# Designing a minibinder against a bacterial ferredoxin

The site on this bacterial ferredoxin consists mostly of loops, where nonpolar side chains lie among exposed backbone groups and a few charges. A binder has to cover the greasy parts without leaving buried polar groups short of hydrogen-bond partners.

Target sequence: MATEKKTKAPRKPRPVAVVMCNGGCTGVGFCEQGCVGCGACVSACRKGAIELDERGVARVDEEACIGCGLCARACPQDIIQLVQKRNNITARCSNKDAGPSARKICTSSCIACGACERACPAGAIRVVDNHAIIDFEACIACGMCATKCPRGVIRDAFGILTAN

Starting minibinder, 82 residues: SKEEAFLEINMAFMELVKGGPKKLEEFKRKLDELREKYPDYADLVDEMEKIVEEIIKKHGDDEKEIIRERRDRNYEVYKLLQ

All structures and outcomes are computed rather than measured, with each effect drawn from a comparison of predicted interfaces. Each mutant is built on the best design so far, called the reference, and judged against it. Replacements are always in the binder.

## Helix 4 and the start of helix 1

As a result of E3R+Y75F+Y78K, predicted affinity increases greatly. On helix 1, E3 only grazes target M144 and T147, whereas R3 lies against I160 and L161 and hydrogen-bonds to the I160 backbone. On helix 4, F75 keeps the tyrosine's contact with target F158 and adds K85 and R86. K78 retains Y78's hydrogen bond to the target A141 backbone, gains one to N88 and forms a salt bridge with D156.

The pose shifts, bringing binder M11 onto target M144 and binder K18 to the target P121 backbone. The new polar pairings may explain the gain, but no replacement is tested alone. This mutant becomes the reference.

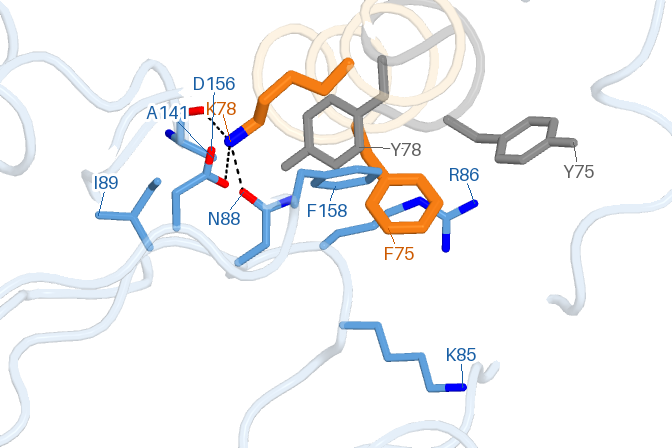
Y78K and Y75F near target R86, N88, D156 and F158, with the old binder laid onto the new pose, old side chains in gray, new ones in orange and target residues in blue. These views use one predicted model apiece and draw its polar contacts as dashes; only those that persist from model to model count as bonds in the text.

The short version for R71I+F75D+E76L: likely much worse binding. In the reference, R71 hydrogen-bonds to the backbone of target F136, E137 and C139, while E76 forms a salt bridge with target R86. Isoleucine and leucine side chains can do neither job, and aspartate removes the ring at 75. The mutant has no reliable placement on the target, so these losses are inferred.

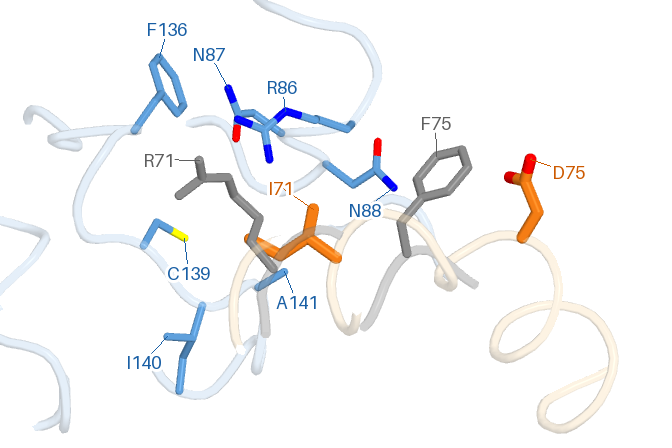
R71I and F75D beside target R86, N87, F136, C139 and I140.

The modeled interface after F75I+K79I+L81P is plausibly far less stable, and no clear pose emerges. Binder F75 and K79 both rest on target F158, and L81 brushes target I160. Branched isoleucines may fit poorly around F158, and proline may disrupt the end of helix 4.

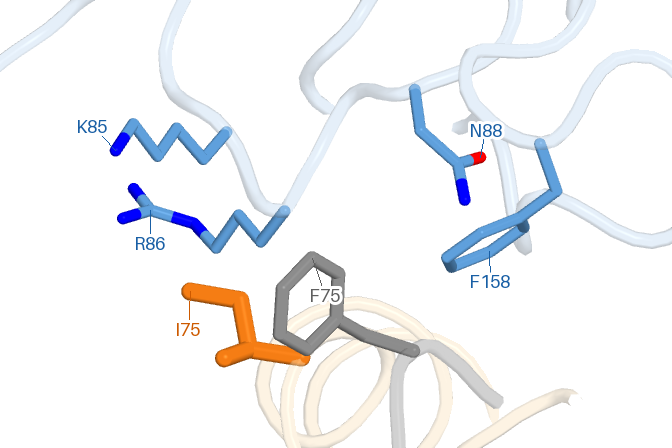
F75I among target K85, R86, N88 and F158.

## Around target I140 and C142

Predicted binding with F6L+E47I worsens sharply. F6, on helix 1, covers target C142, while E47, on helix 3, hardly reaches target M1. Leucine may be too small to stand in for the ring, but the mutant's placement is uncertain and an effect of E47I cannot be excluded.

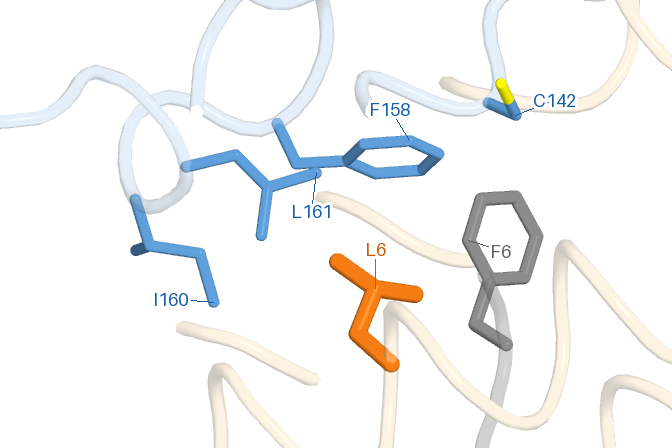
F6L near target C142, F158, I160 and L161.

What is modeled in this case is R3L+R71M+Q82F, and it appears to impair binding severely, leaving no dependable pose. Both arginines donate hydrogen bonds to the target backbone, which leucine and methionine side chains cannot do. A ring in place of the terminal Q82, which touches target F158 and I160, evidently does not compensate.

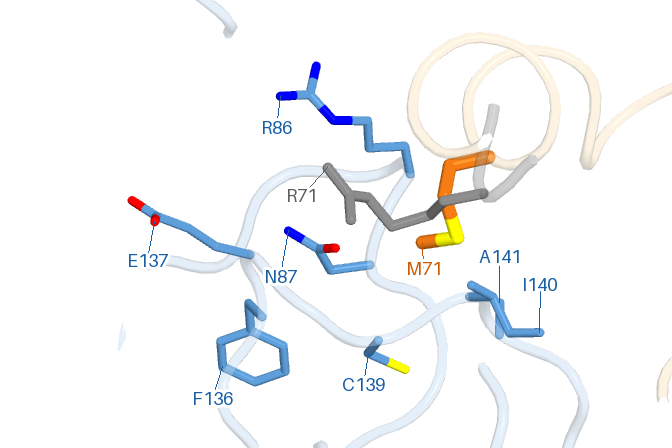
R71M beside target R86, F136, E137, C139 and I140.

Judged against the reference, F13Y+I67T confers greatly diminished predicted binding. F13, on helix 1, skims target I140, and I67, on helix 4, sits against target A138 and I140. Each replacement brings a hydroxyl toward this nonpolar patch, where burial could be costly, though there is no trustworthy complex to confirm it.

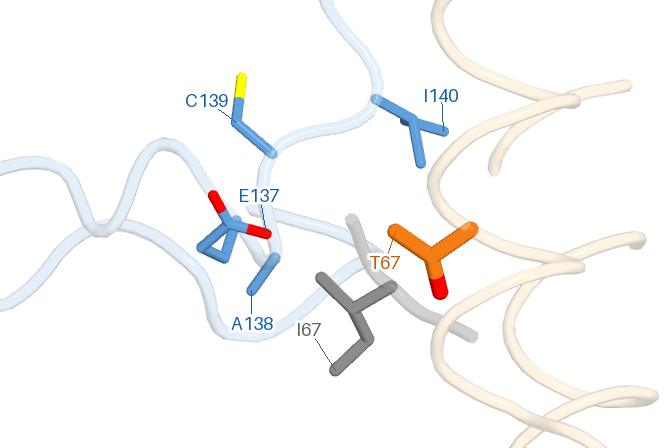
I67T next to target E137, A138, C139 and I140.

As a result of E69D+R70A, computed affinity decreases steeply and the binder's position becomes uncertain. E69 has no lasting target contact, but R70 leans on target I140. Alanine probably uncovers that isoleucine, and aspartate, a poorer helix former than glutamate, may weaken helix 4.

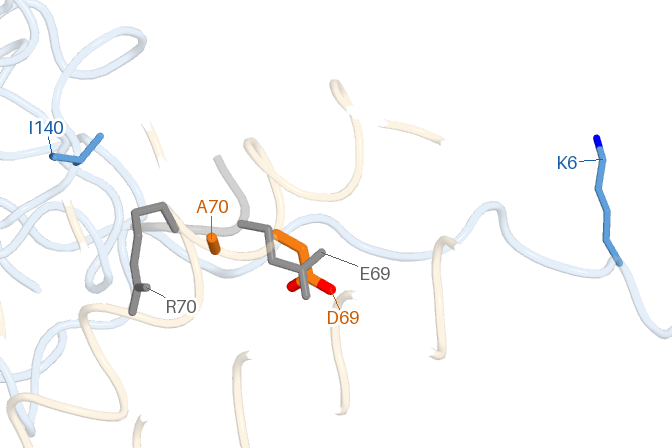
R70A and E69D with target K6 and I140.

The short version for N10H+F75I: binding is expected to be much worse. N10, on helix 1, fits against target I140 and C142, where a bulkier histidine may be crowded. No convincing pose is found. Both mutants carrying F75I fare badly, so the histidine need not be the cause.

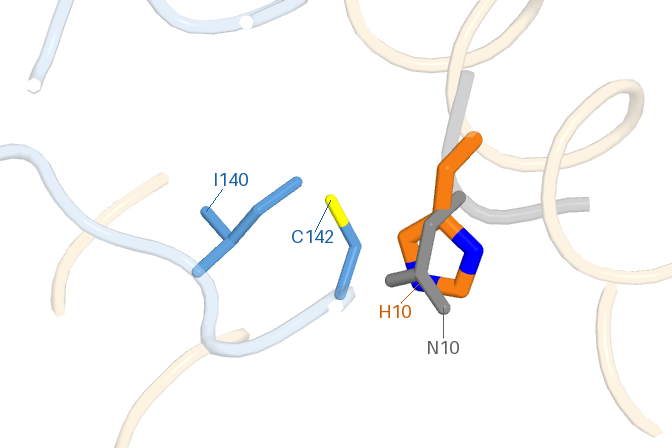
N10H against target I140 and C142.

The predicted interface after M14Y+K78Y is plausibly much less stable, with no settled arrangement. Flexible M14, on helix 1, spans target P121, A122 and I140, a surface that a rigid ring may not follow. K78Y restores the starting residue and removes the charge that pairs with target D156.

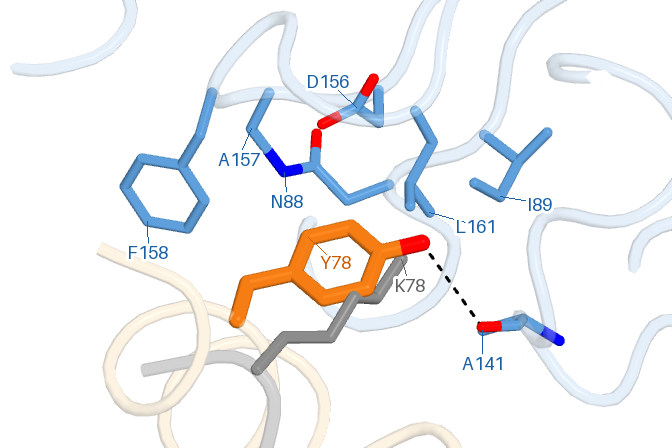
K78Y near target N88, A141, D156 and F158.

Modeled binding with I67K+N74I worsens greatly. Lysine puts a charge where I67 meets target A138 and I140, and isoleucine cannot reproduce the hydrogen bond from N74 to the target I140 backbone. Either mismatch could matter, and the mutant is too poorly placed to tell.

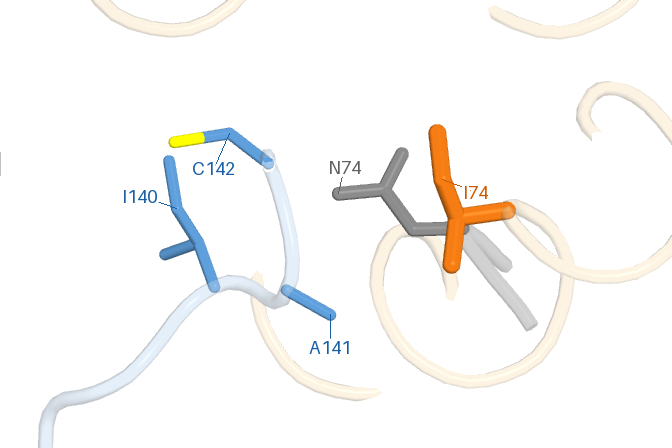
N74I beside target I140, A141 and C142.

Here the model is of F6K+E54R+I67F, which appears to impair binding heavily and yields no credible pose. Lysine replaces the ring over target C142, and phenylalanine may be too large for the space I67 fills by target A138. E54, on helix 3, has no persistent target contact that would explain an effect.

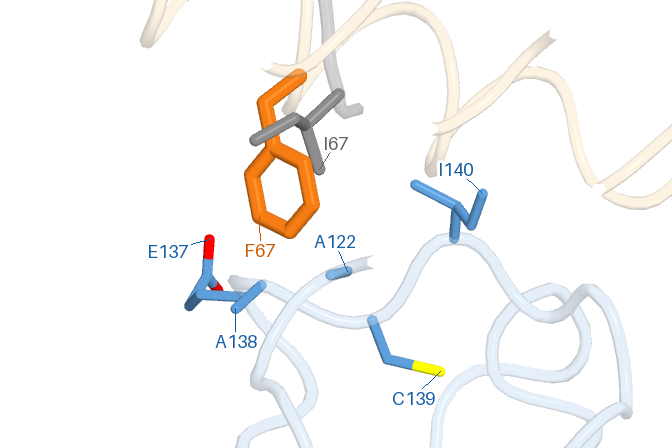
I67F near target A122, A138 and I140, with the mutant laid onto the reference pose.

## The polar edge and the flanking nonpolar patches

Judged against the reference, R71L+E76N confers much weaker predicted binding. L71 still touches target R86 and I140, along with A141, but the arginine's hydrogen bonds to the target backbone are gone. N76 loses the salt bridge to target R86.

The pose shifts, pulling binder F6, N10 and M11 off target C142, I140 and M144, respectively, and bringing binder R68 close to the like charge of target R86. Nonpolar contact alone seems a poor substitute for the polar links here.

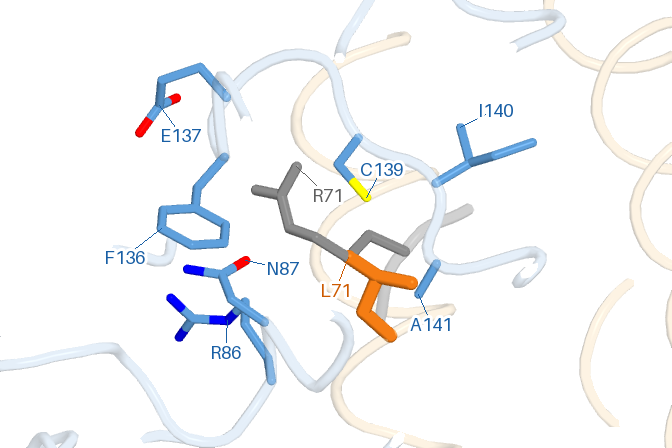
R71L among target R86, F136, C139, I140 and A141.

As a result of K78R+L81F, predicted affinity drops sharply, with no well-defined complex. Arginine keeps the charge, but its broad tip may not fit where K78 meets target N88, A141 and D156. Alternatively, F81 may crowd target I160, which L81 only brushes.

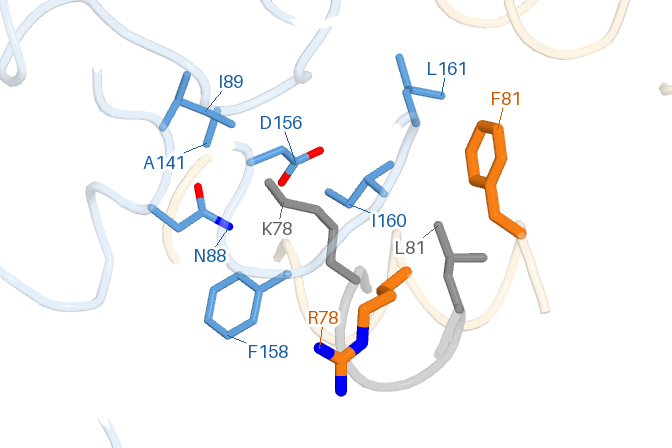
K78R and L81F near target N88, D156, F158 and I160.

The short version for L7F+V77I: likely better binding in the model. On helix 1, L7 contacts target G143, M144 and L161, whereas F7 keeps M144 and reaches A119 and P121. On helix 4, V77 has no steady partner, but I77 meets target I160. Both larger side chains plausibly add useful nonpolar contact, and their shares cannot be separated.

The pose shifts again. Binder R3 now hydrogen-bonds to the target L161 backbone, and binder N10 trades target C142 for P121. Binder K78 leaves target D156 for the G159 backbone, which suggests that this salt bridge is dispensable. The mutant becomes the reference.

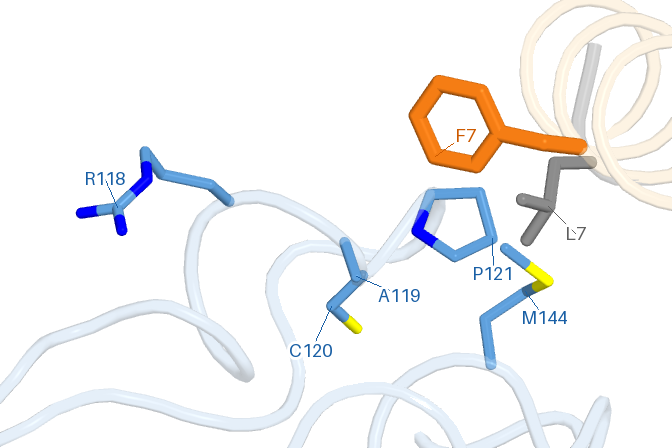
L7F by target A119, P121 and M144, with the old binder laid onto the new pose.

The computed interface after R71N+K78L+L81V is plausibly far less stable. N71 keeps a hydrogen bond to the target C139 backbone but lacks R71's links to target Q84 and N87 and its contact with I140 and A141. L78 stays on target F158 and I160 without bonding to G159, and V81 gives up target I160 for a faint touch on L161. Binder N74 also loses its hold on target I140. The shorter side chains seem unable to sustain this network.

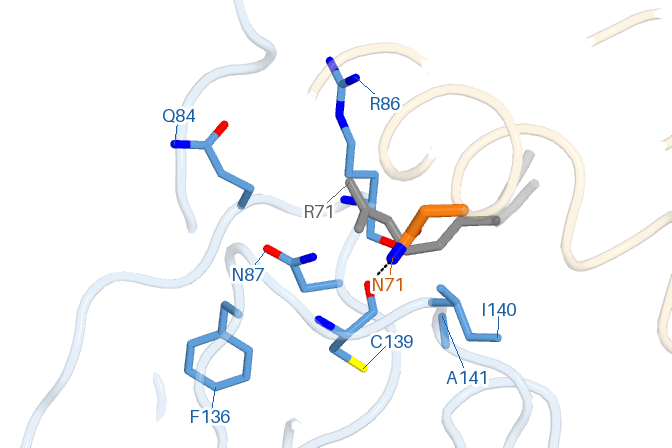
R71N beside target Q84, R86, N87, C139 and I140.

## The whole interface

The best design overall carries E3R+L7F+Y75F+V77I+Y78K. It is predicted to bind far better than the start, and its interface is modeled with confidence.

Final sequence: SKREAFFEINMAFMELVKGGPKKLEEFKRKLDELREKYPDYADLVDEMEKIVEEIIKKHGDDEKEIIRERRDRNFEIKKLLQ

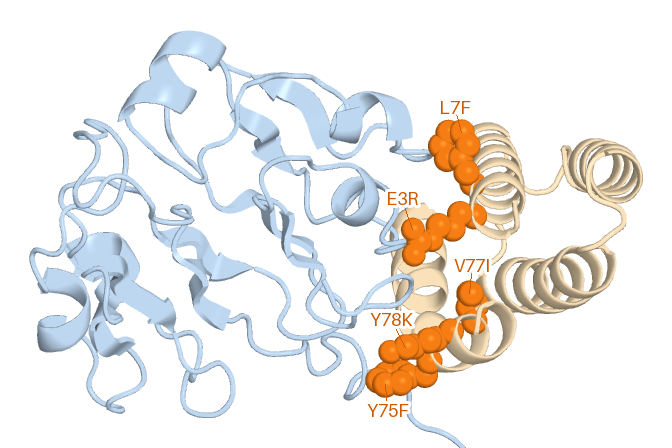
The final complex, with the target in pale blue, the binder in pale orange and the side chains that differ from the start as orange spheres.

The predictions favor nonpolar cover from helices 1 and 4. On helix 1, that means rings at 6 and 7, over target C142 and P121 respectively, with M11 and M14 also around P121 and a compact N10 beside target I140. On helix 4, I67 meets target A138, the long R70 covers target I140, F75 rests on target F158, and I77 and L81 flank target I160.

They also favor side chains that hydrogen-bond to the target's loop backbone: binder R3, R71, N74 and K78. Every mutant that replaces R71 is predicted to bind far worse. The changes to avoid appear to be making these donors nonpolar, removing the rings at 6 or 75, and putting polarity or a ring at 67. Because all replacements come in combinations, each single-position preference remains an inference.